A minibinder for the flagellar assembly protein FliW

The surface that this binder covered on FliW, a flagellar assembly protein from Geodermatophilus, was a stretch of β-strands bordered by loops. Its middle was largely hydrophobic, with charged and polar side chains around the rim. The chain's N-terminal segment lay along one edge, and a loop bearing a proline and a glutamate along another. All structures and outcomes described here were predicted by computation, and none rests on a binding measurement.

Target sequence: MATLPLLTMTEALPGFPDHRDYVLVTADGDGRLFWLQSMAPEGPRFIAVDPGTYFPDYAPVLPAAVCLDLELVDPAEARLYCLVTVPAEGPAAATANLRAPLVVNPANWRSAQVVLLDGSHPIRRPLRR

Starting binder, 86 residues: MSREERIERNRRRVRNILGIIGRAVFNQLRRARTREERLEILEDFKNLLRRVRRFYLRNGRPDAAEIFEEESRIYVERFERIIRSR

Structure prediction before any mutation:
């Protein structure tokens, strides 16, 4: 069983056209925060969360084209992560982008950031209440 | 920037990447309940190291591959010691 996934983005994340290979590892001892780290030494590092931990009702509908692109046979098998922004105000004001989750196929680690069609999913959902 | 400065910058960046991976592996080893689980975690880590090294070579970065192999050996030895002490 793979415990240290190396993700392959089928399309590069916005702003980082040269980076498609990322390791996804826990950033804290509780497994609530993750680093999404480009394997290139000069590449970016993002903070991500498992939205199910913070927002248990989050159940977005994945577009069929995304499932096909990721070779995802059963959409329920997808792992979802949401990128976190920490603004200048500090980590207490951190938000998660629930509109554009990172969708991961754990059978082959093909991954993509997907802009959901349903506009009800917030782009800047606070992690703290 | 001199050649030596580029090498040292790349080494620092590789160390940083290995640092976050290593902390995650250490946390997995702490949670493991059996020696067999700990050995599986170590094998998964070694597999990741091989995949990352192949990534660097495939992308024309043999210097990064060499730095990565050197620096990752420290983590492998550390985790082997942890498993042996438990």
């Amino acid at each position: 069983m793979a415990t240290l996934p190396l993700l392959t983005m089928t399309e590069a994340l916005p702003g980082f056209p040269d980076h498609r290979d990322y390791v996804l590892v826990t950033a804290d001892g509780d497994g609530r925060l993750f680093w999404l780290q480009s394997m290139a030494p000069e590449g970016p590092r993002f903070i991500a969360v498992d939205p199910g931990t913070y927002f248990p009702d989050y159940a977005p509908v994945l577009p069929a084209a995304v499932c096909l692109d990721l070779e995802l046979v059963d959409p329920a098998e997808a792992r979802l992560y949401c990128l976190v922004t920490v603004p200048a105000e500090g980590p207490a004001a951190a938000t998660a982008n629930l509109r554009a989750p990172l969708v991961v196929n754990p059978a082959n680690w093909r991954s993509a950031q997907v802009v959901l069609l349903d506009g009800s999913h917030p782009i800047r959902r606070p992690l703290r209440r | 920037m001199s050649r030596e400065e580029r090498i040292e910058r790349n080494r620092r960046r590789v160390r940083n990447i290995l640092g976050i991976i290593g902390r995650a592996v250490f946390n997995q080893l702490r949670r493991a309940r059996t020696r067999e689980e700990r050995l599986e975690i170590l094998e998964d880590f070694k597999n990741l190291l091989r995949r990352v090294r192949r990534f660097y070579l495939r992308n024309g970065r043999p210097d990064a591959a060499e730095i990565f192999e050197e620096e990752s050996r420290i983590y492998v030895e550390r985790f082997e010691r942890i498993i042996r002490s438990r």

The starting binder met this surface with its first two helices. From helix 1, I17, I20, I21, A24 and V25 lay across the target's Q37, M39, W35, R45, V23, V25 and L4. From helix 2, F45, L48, V52, F55 and Y56 covered a strip running from the target's L4 to its P41. Hydrogen bonds and a salt bridge lined the edges. A script chose the changes, and each trial was made from, and compared with, the best design up to that point, called the template.

Trial 1. With L to A at position 48 and V to T at position 52 installed, the binder was predicted to be inferior to the template. Both positions lay on helix 2, where L48 had rested against the target's L4 and V23, and V52 against its M39. In the variant the whole binder shifted, bringing A48 to the target's M39 and T52 to its A40. Helix 1 found new contacts but let go of the target's W35, R45 and E42. A shorter side chain and a more polar one probably filled the hydrophobic middle less well, though this trial could not divide the blame. Neither change was kept.

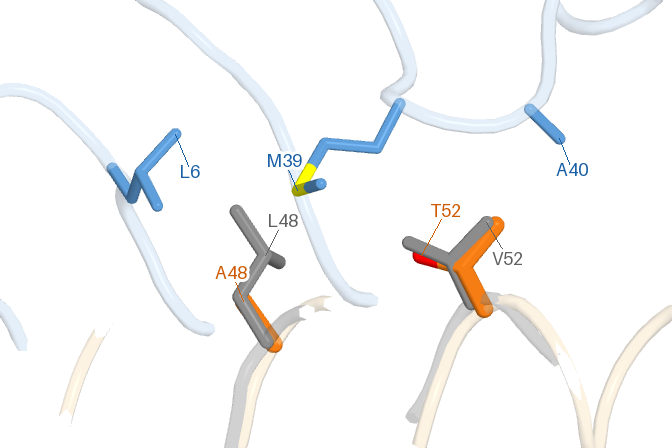
L to A at position 48 and V to T at position 52 near the target's L6, M39 and A40, with the old binder laid onto the new pose, old side chains in gray, new ones in orange and target residues in blue. In every panel, a dashed line is a polar contact in that particular model; the text counts only contacts that most of the models share.

Trial 2. The change of D to A at position 44 came out as a predicted upgrade to binding. On helix 2, D44 had formed a hydrogen bond with the target's T3, whereas A44 only grazed the target's A2 and L4. Giving up a hydrogen bond can pay, because a carboxylate sheds water at a cost that the bond may not recover. Alanine also favors a helix more than aspartate does, and either effect could have contributed. This variant became the template.

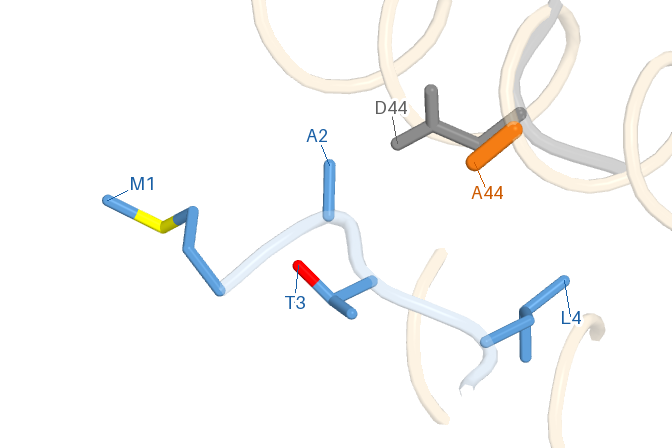
D to A at position 44, beside the target's M1, A2, T3 and L4.

Trial 3. For Q to M at position 28 together with R to K at position 31, the computed outcome was an improvement in engagement of the target. On helix 1 of the template, Q28 had only brushed the target's M1 through L4, while M28 settled against A2 and L4. K31 kept the hydrogen bond that R31 had made to the backbone of the target's G29. A flexible, nonpolar methionine plausibly suited the target's N-terminal segment, but neither change was tried alone, so the credit belonged to the pair. Both were carried forward.

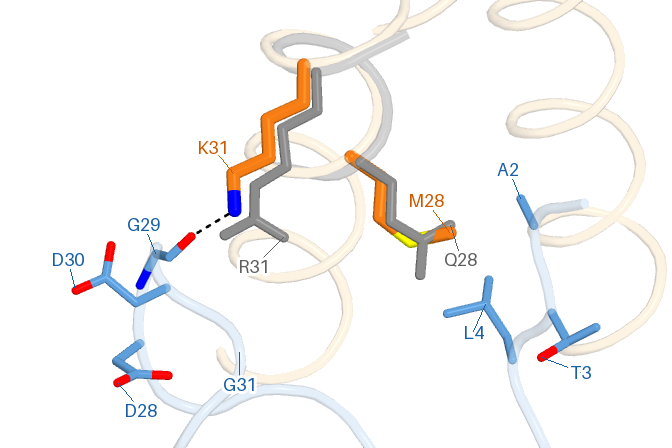
Q to M at position 28 and R to K at position 31, with the target's A2 to L4 and D28 to G31.

Trial 4. Assessed with E to F at position 40, the binder was predicted to underperform the template by a wide margin. E40, on helix 2, had made glancing contact with the target's M1, and F40 pressed against it more fully. Elsewhere the binder's I41 lost the target's A2, and its K31 gained a salt bridge to the target's D30. The ring may have disturbed how the N-terminal segment lay, although these contacts did not account for so large a drop. The template kept E40.

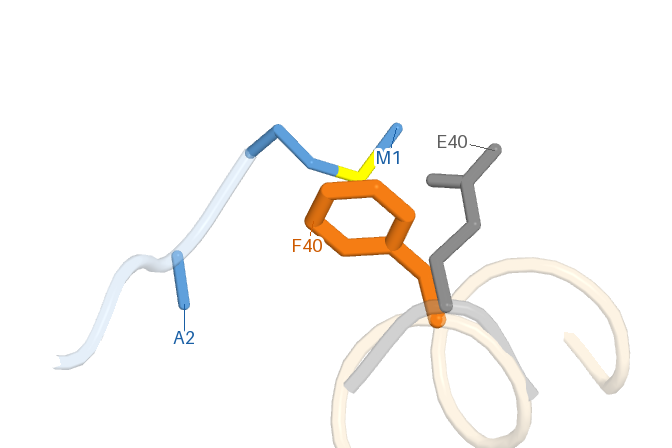
E to F at position 40, next to the target's M1 and A2.

Trial 5. With A to V at position 64 in place, the binder was expected to be about equivalent to the template. This helix 3 residue had been just within reach of the target's P41, and the larger valine made firmer contact. A little extra hydrophobic contact at the rim apparently added little, or was offset by valine's poorer fit to a helix. The change was not adopted.

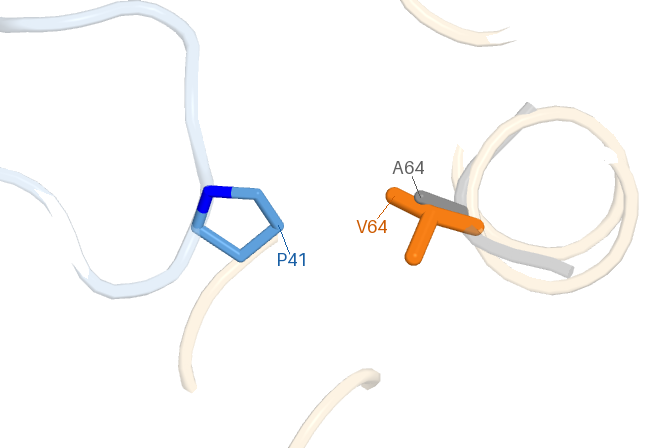
A to V at position 64, near the target's P41.

Trial 6. The pairing of N to D at position 16 with A to P at position 44 amounted to a large downgrade in modelled binding. On helix 1, the hydrogen bond from N16 to the target's R45 became a salt bridge. On helix 2, P44 still skimmed the target's L4 but no longer its A2. The binder's M28 also lost the target's A2, and its Y56 no longer nestled against the target's M39, though its K31 gained a salt bridge to the target's D30. Proline lacks the backbone NH that a helix needs, which made it the natural suspect, but the trial did not isolate it. Both changes were dropped.

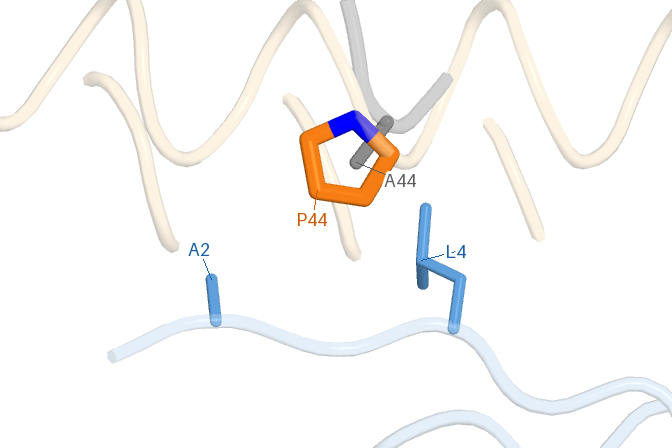
A to P at position 44, with the target's A2 and L4.

Trial 7. The predicted outcome of E to A at position 40 with I to R at position 41 was a loss in target engagement. These helix 2 neighbors faced the target's N-terminus. A40 gave up the glutamate's light touch on the target's M1, and R41 only brushed the target's A2, against which I41 had sat closely. A long, charged side chain was probably a poor partner for an alanine methyl group, though removing the glutamate may also have mattered. The template stayed as it was.

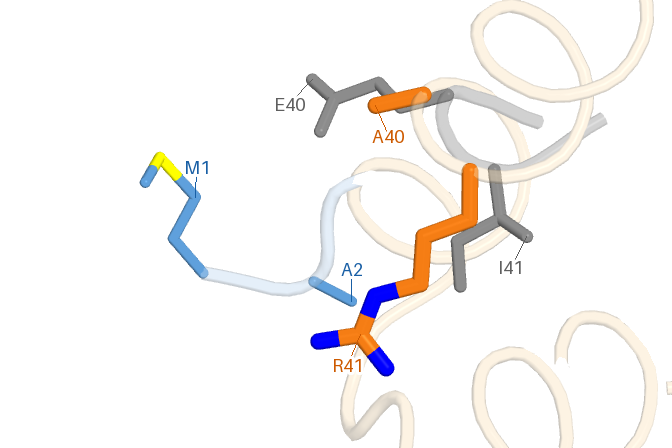
I to R at position 41 and E to A at position 40, beside the target's M1 and A2.

Trial 8. When R to H at position 53 was assessed, the binder performed much like the template in the prediction. Although this position lay on helix 2, neither side chain made a lasting contact with the target, which probably explained the indifference. R53 was retained.

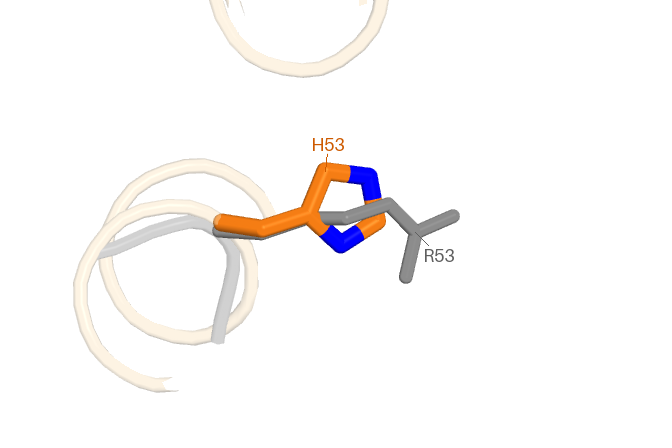
R to H at position 53, with no target residue close enough to be drawn.

Trial 9. With F to I at position 55 installed, the binder was predicted to be superior. Toward the end of helix 2, F55 had lain against the target's D21 and M39. I55 kept D21 but exchanged M39 for L6, and the binder's L48 now reached the target's L6 as well. The compact, branched side chain seemed to fit this spot better than the flat ring, perhaps letting the helix sit closer to that strand. This variant became the template.

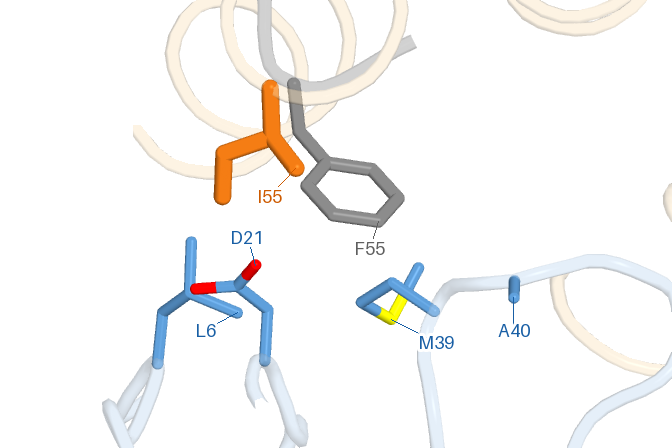
F to I at position 55, among the target's L6, D21, M39 and A40.

Trial 10. Taken together, I to V at position 17 and E to D at position 40 were a steep downgrade to predicted binding. Each shortened a side chain by one carbon, and each kept its partners: the target's Q37 and M39 for V17 on helix 1, and faintly its M1 and A2 for D40 on helix 2. The losses appeared elsewhere, as the binder's L48 parted from the target's V23 and its I55 from the target's L6. This suggested a subtly poorer seating of helix 2, without showing which change caused it. Neither was kept.

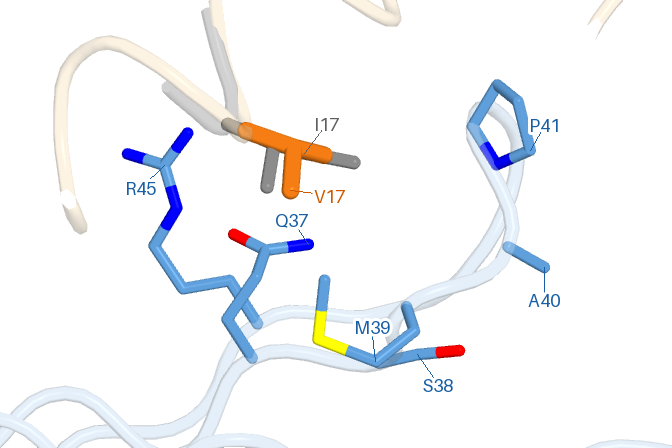
I to V at position 17, with the target's Q37 to P41 and R45.

Trial 11. The computed outcome of V to T at position 52, this time alone, was essentially no change in engagement. Threonine has nearly the shape of valine and still lay against the target's M39, while the binder's R58 gained a salt bridge to the target's D21. This tolerance pointed to the loss of L48 as the likelier problem in trial 1, although the template had changed since then. V52 stayed.

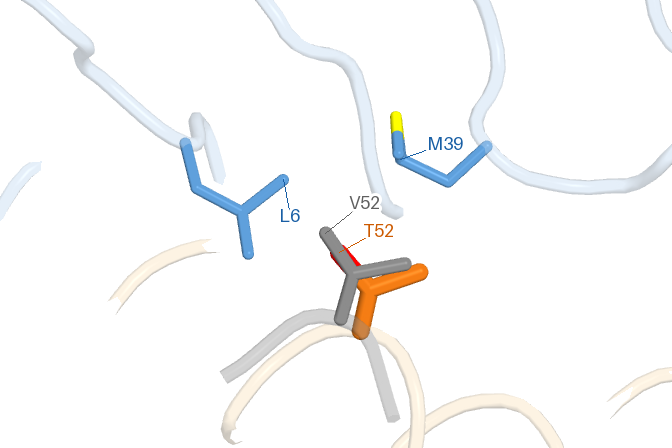
V to T at position 52, near the target's L6 and M39.

Trial 12. Assessed with both I to V at position 17 and V to T at position 52, the binder was expected to underperform the template. T52 held on to the target's M39, but V17 lost it and kept only Q37. Along helix 1, N16 lost its hydrogen bond to the target's R45, and I20 drew away from the target's Q37. Since the threonine had been neutral alone, suspicion fell on position 17. The pair was discarded.

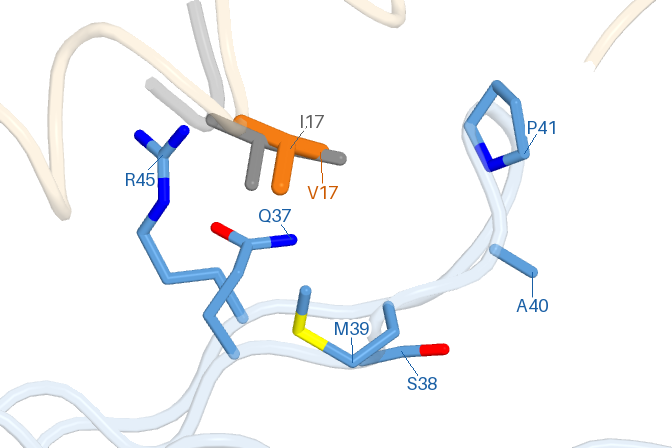
I to V at position 17, shown with the target's Q37, S38, M39, A40, P41 and R45.

Trial 13. With only I to V at position 17 installed, the binder was predicted to be far inferior. V17 still touched the target's Q37 and M39, and the binder's N16 again lost its bond to the target's R45. Every variant carrying V17 had fallen behind, and this one isolated the change. Isoleucine's extra carbon probably filled space that valine left open, a reminder that the same partners need not mean the same fit. The contacts did not explain why the drop was milder alongside T52. The template kept I17.

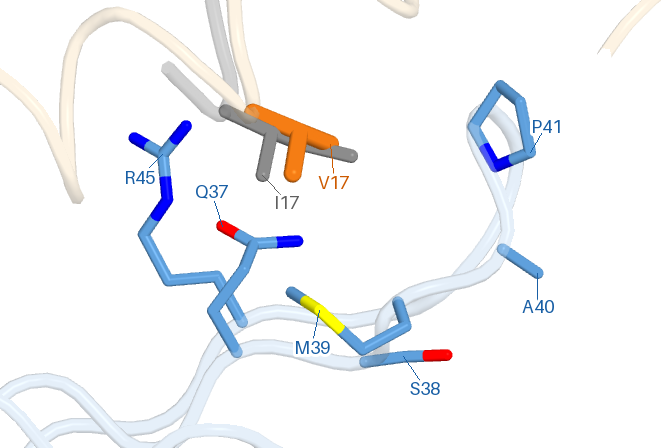
I to V at position 17 as a single change, beside the target's Q37 to P41 and R45.

Trial 14. The combination of R to L at position 13 and F to I at position 45 was a severe downgrade in the prediction. In the template, R13 on helix 1 had leaned on the target's P41 and E42, and F45 on helix 2 had covered the target's L4. The variant could not be placed reliably on the target, so there were no new contacts to interpret. Losing the ring beside L4 or the positive charge beside E42 could each have hurt. Both changes were rejected.

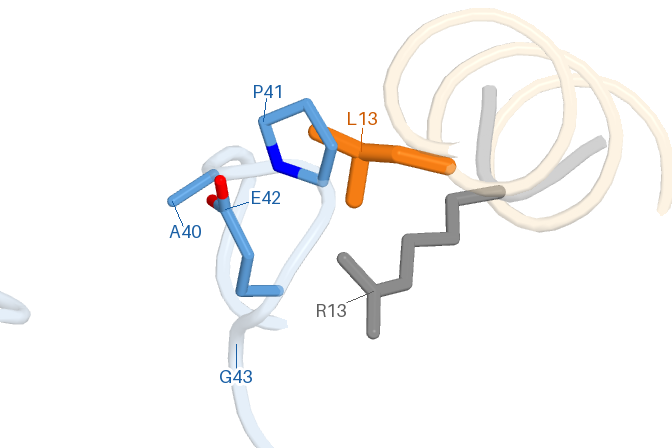
R to L at position 13 near the target's A40, P41, E42 and G43, with the variant laid onto the earlier design's pose.

Trial 15. The modelled outcome of V to E at position 25 was a large loss of engagement. The binder's V25, on helix 1, had been tucked against the target's L4, but the glutamate found no stable partner. The binder's F45 also lost L4, its I20 lost the target's W35, and its N16 lost the target's R45. New contacts from the binder's A24 and A64 to the target's L4 and P41, respectively, did not compensate. A charge most likely disrupted the hydrophobic cluster around L4. The valine was retained.

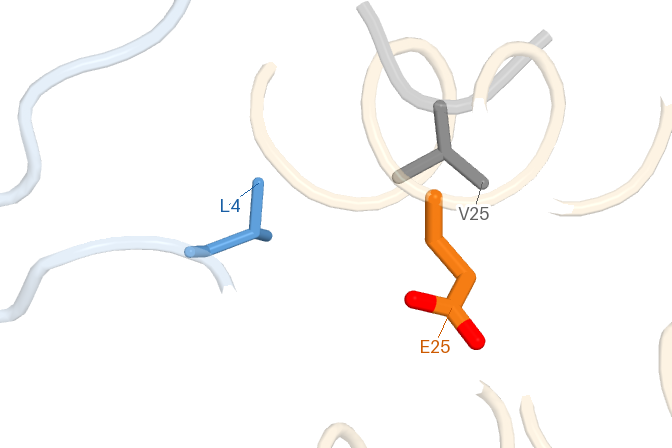
V to E at position 25 of the binder, beside the target's L4.

Trial 16. Assessed with R to G at position 13, the binder was predicted to perform about as well as the template. G13 gave up the target's E42 and only just reached its P41, and the binder's N16 lost its hydrogen bond to the target's R45. Both the arginine and that bond therefore looked dispensable, so the bond's loss was unlikely to explain the earlier drops by itself. The result also made the change at position 45 the stronger suspect in trial 14, though leucine at position 13 might have caused trouble of its own. The glycine was not adopted.

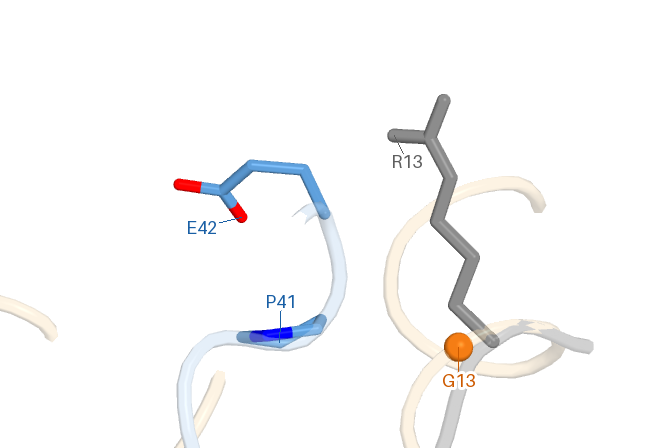
R to G at position 13, with the target's P41 and E42.

Trial 17. With A to Y at position 24 installed, the binder was expected to be inferior. On helix 1, A24 had sat against the target's V25, and the tyrosine extended to the target's L4 and P5 too. The binder's I20, however, traded the target's Q37 for its V25, while the binder's N16 and K31 lost their hydrogen bonds to the target's R45 and G29. The bulky ring probably nudged the helix out of a close fit. The template kept A24.

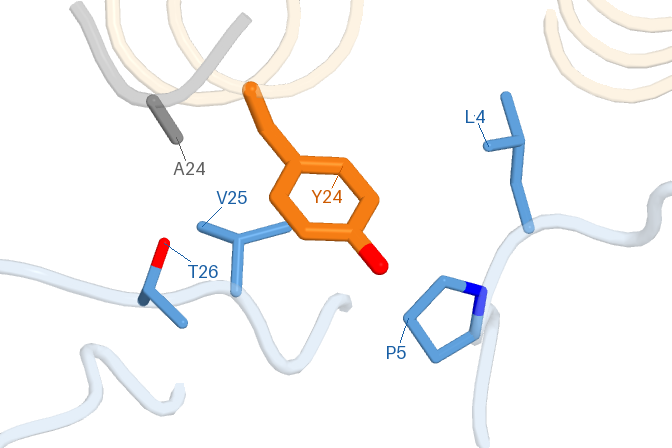
A to Y at position 24, among the target's L4, P5, V25 and T26.

The best design overall was the template established in trial 9. It carried D to A at position 44, Q to M at position 28, R to K at position 31 and F to I at position 55. It was predicted to bind far better than the starting binder, and its interface was modelled with confidence.

Final binder: MSREERIERNRRRVRNILGIIGRAVFNMLRKARTREERLEILEAFKNLLRRVRRIYLRNGRPDAAEIFEEESRIYVERFERIIRSR

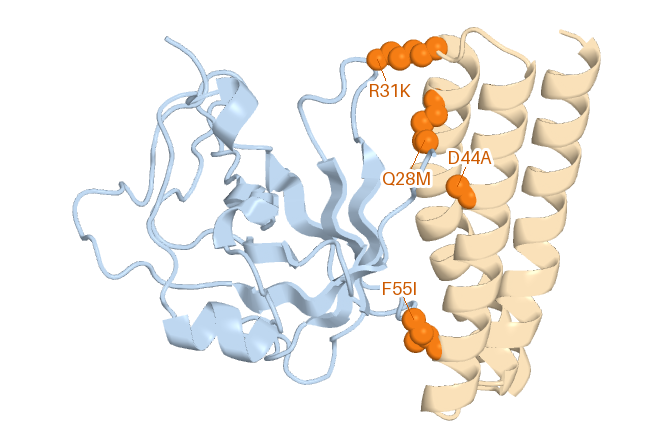
The whole final complex, with the target in pale blue, the binder in pale orange and the side chains that differ from the start as orange spheres.

The predictions favored a binder that covered the target's hydrophobic middle with closely fitted nonpolar side chains. On helix 1, that meant isoleucine rather than valine at position 17, against the target's Q37 and M39, and a small residue at position 24. The binder's I20 and I21 completed that face, though they were never varied. Around the target's L4, the favored design placed V25, M28, F45 and L48, with I41 and a small, uncharged A44 near the target's A2. Further along helix 2, isoleucine suited position 55, beside the target's L6, better than phenylalanine, and position 52 accepted valine or threonine against the target's M39.

At the rim, the binder's K31 and Y56 bonded to the target's backbone and its R61 paired with the target's E42, but their individual worth was not tested. Positions 13, 53 and 64 each tolerated a substitution without predicted gain. The predictions argued against a charge at position 25, an aspartate at 44, a bulky ring at 24 or 40, and a shorter side chain at 17. Less certainly, because these came in pairs, they disfavored proline at 44, arginine at 41 and smaller residues at 45 or 48. Throughout, an added contact or salt bridge was a poorer guide to predicted binding than a snug fit across the hydrophobic middle.